Student: What surface does the binder cover on SinR, the HTH-type transcriptional regulator?

The target sequence is MIGDVLKKTRAIYGYKATEMSSMLGISNSYLSEIENNKKQPSLELLQRYSEILGVRLSSLILLSENLEDATKRNKSQEFIKKMMLGLINSMSKDKGAFDESE

The starting binder, a 93-residue minibinder, is SDDAARRERIRAFRADMVALEVFYEYVLEAEAARREAHRSGSTAEERERRRRERVREAPRRLDEIEAEIKGAGLETPLSRRIFAKLRAEARTL

Tutor: It covers a largely helical, hydrophobic surface running from the target's I12 and Y13 to its I80, M84, L87 and M91, bordered by polar R56, S58 and S59. The binder's first helix supplies most contacts. All structures and outcomes here are computed, not measured.

Student: How does the E21N mutant bind compared with the incumbent, our best design so far?

Tutor: About equally, by prediction. In the first helix, E21 forms a salt bridge with the target's R56 and hydrogen bonds to its backbone and to S59. Asparagine gives up the charge but bonds to S58 and S59, which may compensate. We keep the starting design.

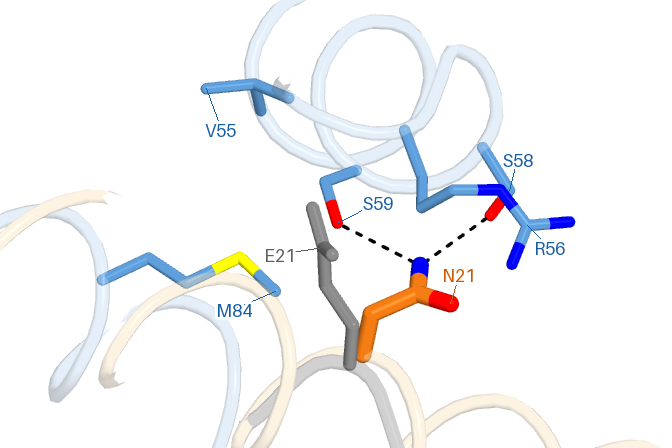
E21N is shown near the target's R56, S58 and S59, with the old side chain gray, the new one orange and target residues blue. The close-ups each come from a single predicted structure, whose polar contacts are dashed; some don't hold up in repeat predictions, and the text doesn't count them.

Student: Could R14H/L20F/L86F/L93R boost predicted affinity?

Tutor: No, it is predicted to reduce binding. The new phenylalanines add contacts, F20 with the target's L87 and F86 with its S76 and I80, but the binder's M17 loses target I88 and its Y24 loses S58. Extra bulk may disturb the fit, though no change is isolated.

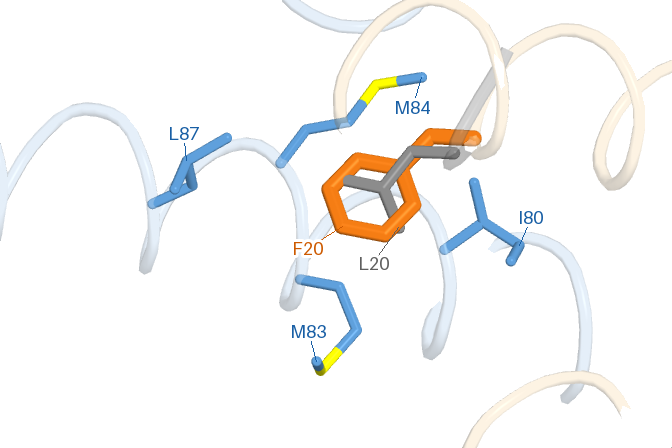
L20F is shown with the target's I80, M83, M84 and L87.

Student: Weaker or stronger with S40A?

Tutor: Neither, as modelled. Serine and alanine at this first-helix position both lack lasting contact with the target. The incumbent stays.

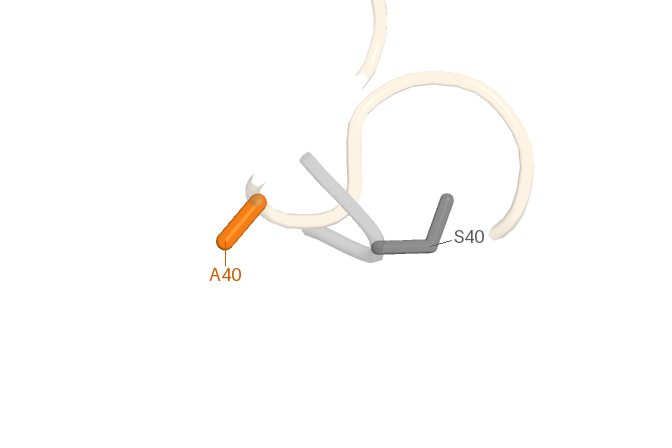
S40A is shown with the old binder overlaid on the new pose and no target residue nearby.

Student: How does E21F/Y24V/E25A/E89K compare?

Tutor: Predicted binding is far weaker, with no reliable placement on the target. Gone are both glutamates that pair with the target's R56, and the tyrosine ring lying against its L62 and I80. Those losses are plausible causes, but I can't separate them.

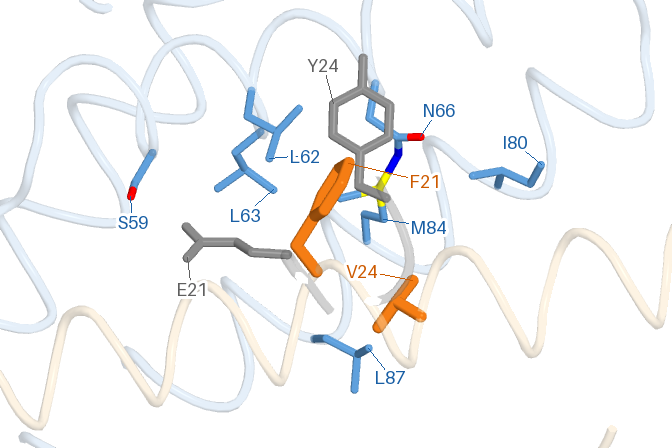
E21F/Y24V is shown near the target's S59, L62, I80 and M84.

Student: Could R34K improve modelled binding?

Tutor: No, it is expected to stay level. The swap preserves a positive charge farther along the first helix, where neither side chain steadily engages the target. We keep arginine.

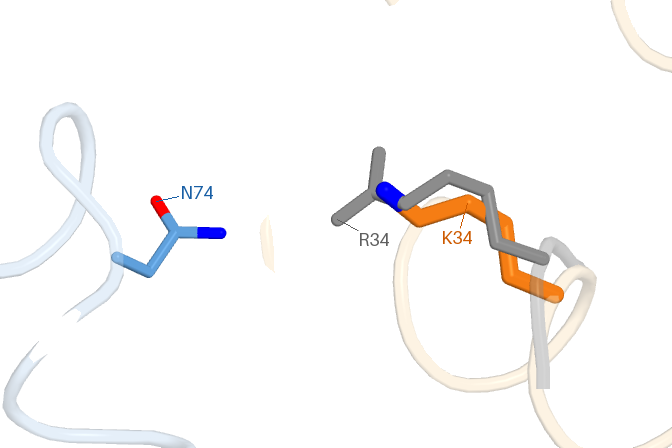
R34K is shown with the target's N74.

Student: Weaker or stronger with A12R/D16N/S40A/L78I?

Tutor: Stronger in the prediction, and this becomes the incumbent. In the third helix, L78 only grazes the target's M83, whereas I78 rests against its F98, and the binder's I82 and K85 now meet M83. Position 16 keeps touching target L87, and position 12 still just brushes M91. Closer third-helix packing may help, but the credit belongs to the set.

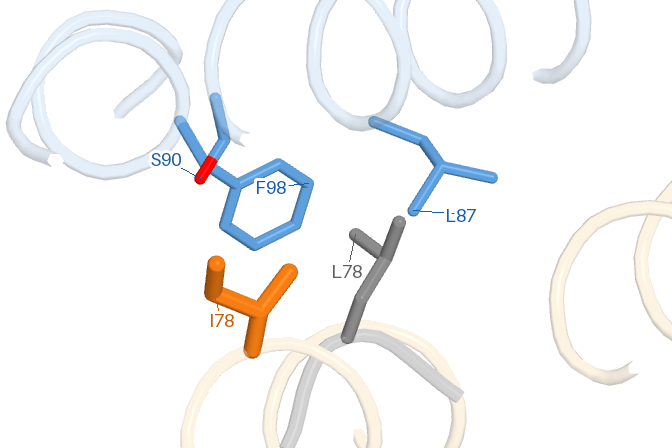
L78I is shown near the target's L87, S90 and F98, with the old binder overlaid on the new pose.

Student: How does R14P compare?

Tutor: It is expected to bind more weakly. R14 only skims the target's Y13, L53 and G54, so little direct contact is at stake. Proline, however, lacks the backbone NH a helix needs, and distortion could explain why the binder's M17 loses target I88.

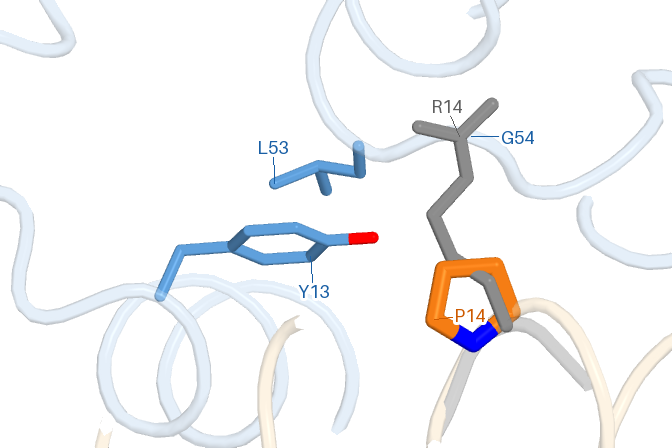
R14P is shown with the target's Y13, L53 and G54.

Student: Could R12E raise the computed affinity?

Tutor: No, predicted binding holds steady. Glutamate lies against the target's M91, which arginine just brushes. Charge seems to matter little beside this neutral residue, and R12 stays.

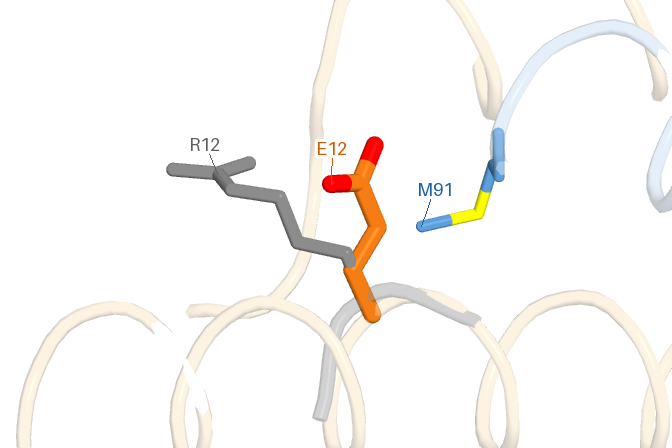
R12E is shown with the target's M91.

Student: Weaker or stronger with F13M/R14K/E31I/K85R?

Tutor: Far weaker, as computed. The binder's F13 nestles among the target's T9, I12, Y13, V55, L87, I88 and M91, while methionine keeps only Y13, I88 and M91. I31 also forfeits a hydrogen bond to target Q77, and R85 loses F79. I suspect the missing ring, but the changes come together.

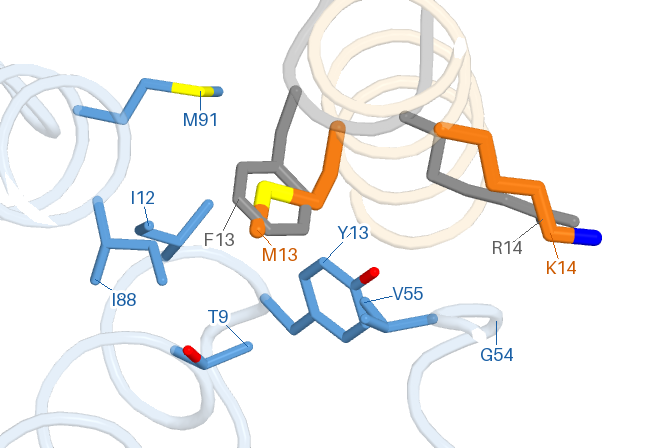
F13M/R14K is shown near the target's I12, Y13, G54, I88 and M91.

Student: How does F13P alone compare?

Tutor: It is predicted to bind much more weakly, and no dependable complex emerges. Proline probably both empties that hydrophobic pocket and disrupts the first helix.

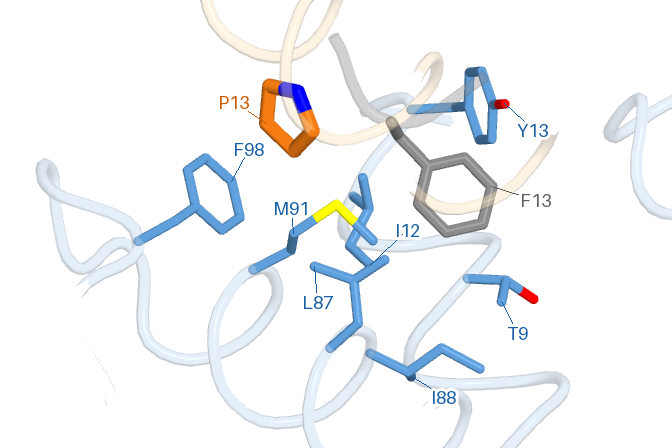
F13P is shown near the target's I12, Y13, L87, I88 and M91.

Student: Could E21R strengthen predicted binding?

Tutor: No, it is expected to weaken it. The salt bridge gives way to a positive charge beside the target's R56, and a new hydrogen bond to S58 replaces those to R56 and S59. Since neutral asparagine is tolerated, repulsion or bulk seems a better explanation than the lost bridge alone.

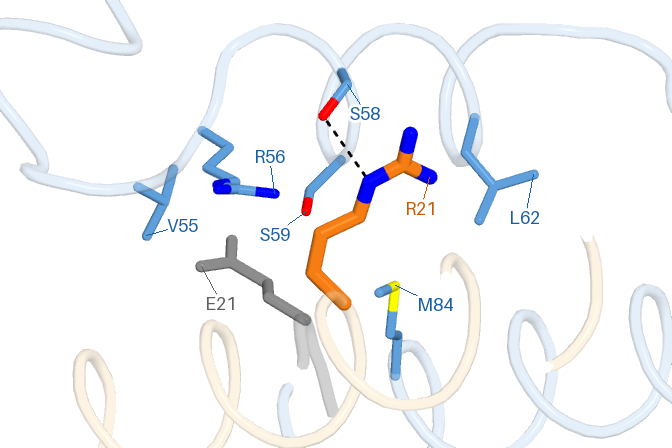
E21R is shown near the target's R56, S58 and S59.

Student: Weaker or stronger with E8I?

Tutor: Stronger, by prediction, so it is carried forward. Neither residue at this early first-helix position steadily touches the target, and the binder's E31 even loses its packing against target Q77. The contacts don't explain the gain.

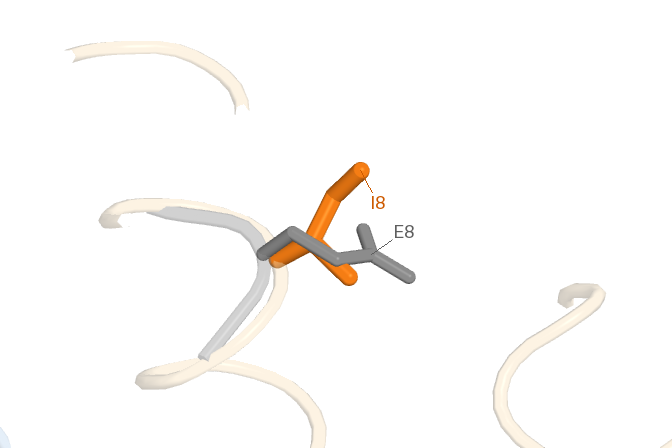
E8I is shown with no target residue close enough to draw.

Student: How does D3A compare?

Tutor: Modelled binding is about the same. This removes a charge near the binder's N-terminus, where neither residue has a lasting target contact. D3 stays.

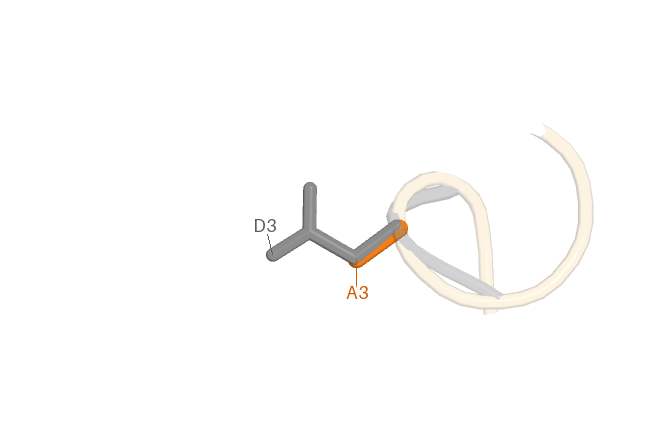
D3A is shown with no target residue nearby.

Student: Could I82M boost modelled affinity?

Tutor: Yes, it is predicted to, and this is the new incumbent. In the third helix, methionine retains the target's M83 but lets go of F98. Meanwhile the binder's L20 gains target I80, Y24 gains M84, and E31 settles against Q77 again, though M17 loses V55. A flexible, unbranched side chain may let the neighboring helix seat better.

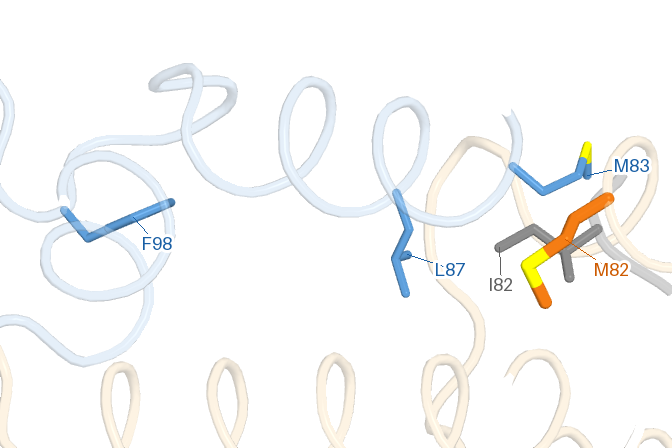
I82M is shown with the target's M83, L87 and F98.

Student: Weaker or stronger with Y24K?

Tutor: Weaker, as modelled. Lysine hydrogen bonds to the target's S58 and still reaches L62 and I80, but loses Q77 and M84. The binder's E31 also parts from Q77. A slender, charged chain probably covers this partly hydrophobic patch less well than a ring.

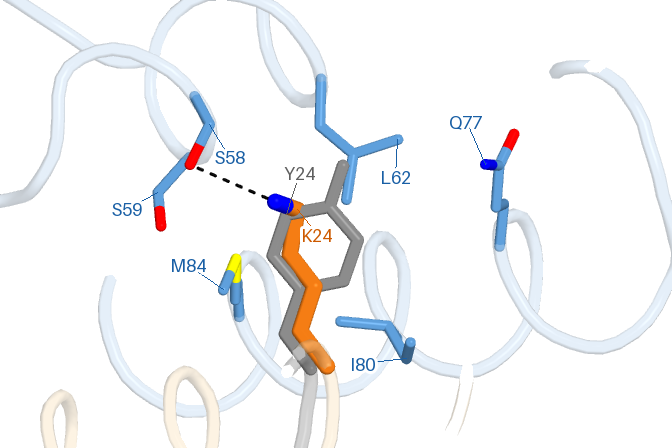
Y24K is shown near the target's S58, L62, Q77, I80 and M84.

Student: How does F13L compare?

Tutor: Its predicted binding is weaker. Leucine holds the target's Y13, L87 and M91 but misses T9, I12, V55 and I88. It is hydrophobic and suits a helix, so this pocket seems to need the size and shape of the ring too.

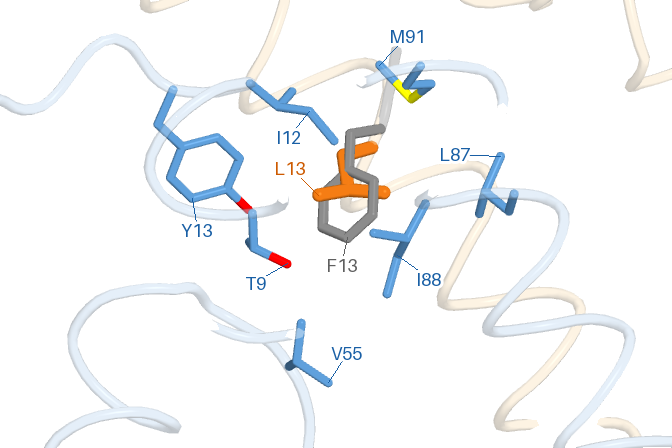
F13L is shown near the target's T9, I12, Y13, V55, L87, I88 and M91.

Student: Could E21W/Y24I/P77M/E89R tighten computed binding?

Tutor: No, it is predicted to weaken it greatly. Tryptophan spreads onto the target's L62 and M84 but sacrifices glutamate's salt bridge and hydrogen bonds. I24 gains target S76 while losing S58, L62 and M84. M77 hardly reaches target F98, and position 89 stays on F79. Broader contact at 21 evidently doesn't rescue this combination.

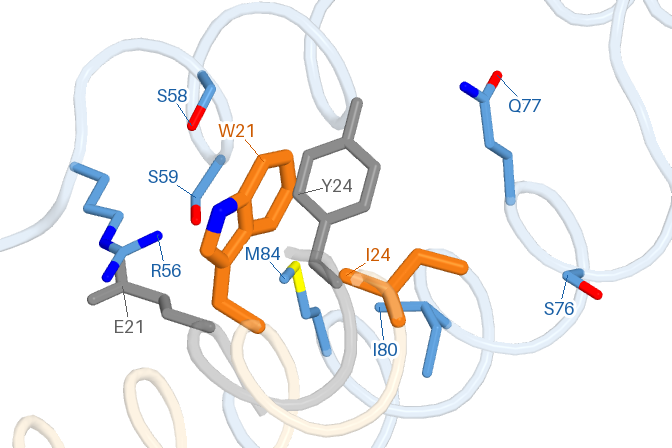
E21W/Y24I is shown near the target's R56, S58, S59, I80 and M84.

Student: Weaker or stronger with R9E/F13M/L28I/E89L?

Tutor: Much weaker, the prediction says. The binder's R9 hydrogen bonds to the backbone of target I12 and leans on F98, and glutamate does neither. M13 again fills the pocket incompletely, touching only the target's I12, Y13 and M91. Either loss could matter, while contacts at 28 and 89 change little.

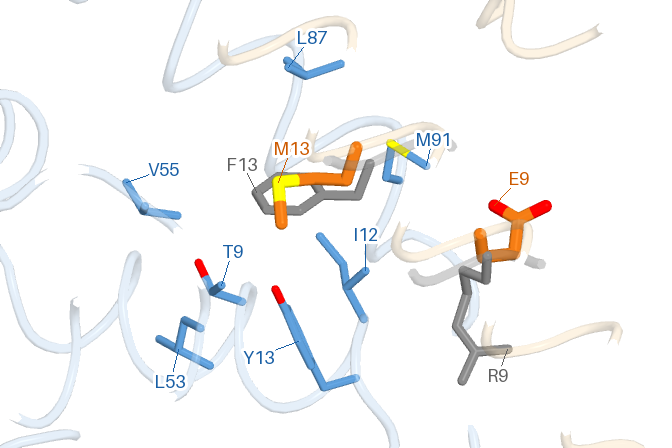
F13M/R9E is shown near the target's T9, I12, Y13, L87 and M91.

Student: How does S1K/E21H/E25Q/L28Q compare?

Tutor: It is expected to bind far more weakly. H21 bonds to the target's S58 and Q25 drifts out of contact, leaving R56 without a salt bridge, and the binder's L20 loses target I80 and L87. The E21N model also lacks those bridges yet holds level, so charge is probably not the whole explanation.

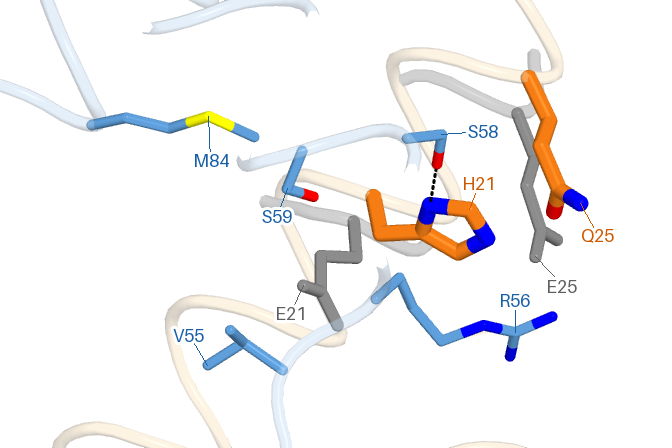
E21H/E25Q is shown near the target's R56, S58 and S59.

Student: Which design is best overall?

Tutor: The one carrying E8I/A12R/D16N/S40A/L78I/I82M. It is predicted to bind far better than the start, with a confidently modelled interface.

Its sequence is SDDAARRIRIRRFRANMVALEVFYEYVLEAEAARREAHRAGSTAEERERRRRERVREAPRRLDEIEAEIKGAGLETPISRRMFAKLRAEARTL

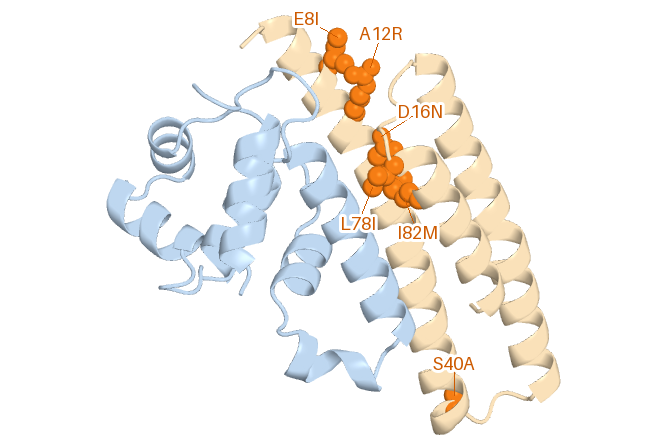
The final complex is shown with the target pale blue, the binder pale orange and the changed side chains as orange spheres.

Student: So what does this target want from a binder?

Tutor: The predictions favor an intact first helix with phenylalanine at 13, filling the pocket around the target's Y13, L87, I88 and M91, and tyrosine at 24, against its L62, I80 and M84. Between them, the binder's M17 and L20 continue the hydrophobic stripe, and near the helix's start R9 bonds to the target's backbone.

Beside the target's R56, the favored design keeps glutamates at 21 and 25, though asparagine serves about as well at 21. In the third helix, methionine at 82 is preferred against target M83, and isoleucine at 78 arrives as part of a favorable set. Isoleucine at 8 helps for reasons the contacts don't reveal.

The predictions argue against proline at 13 or 14, smaller side chains at 13, lysine at 24, and arginine at 21 facing the target's own positive charge.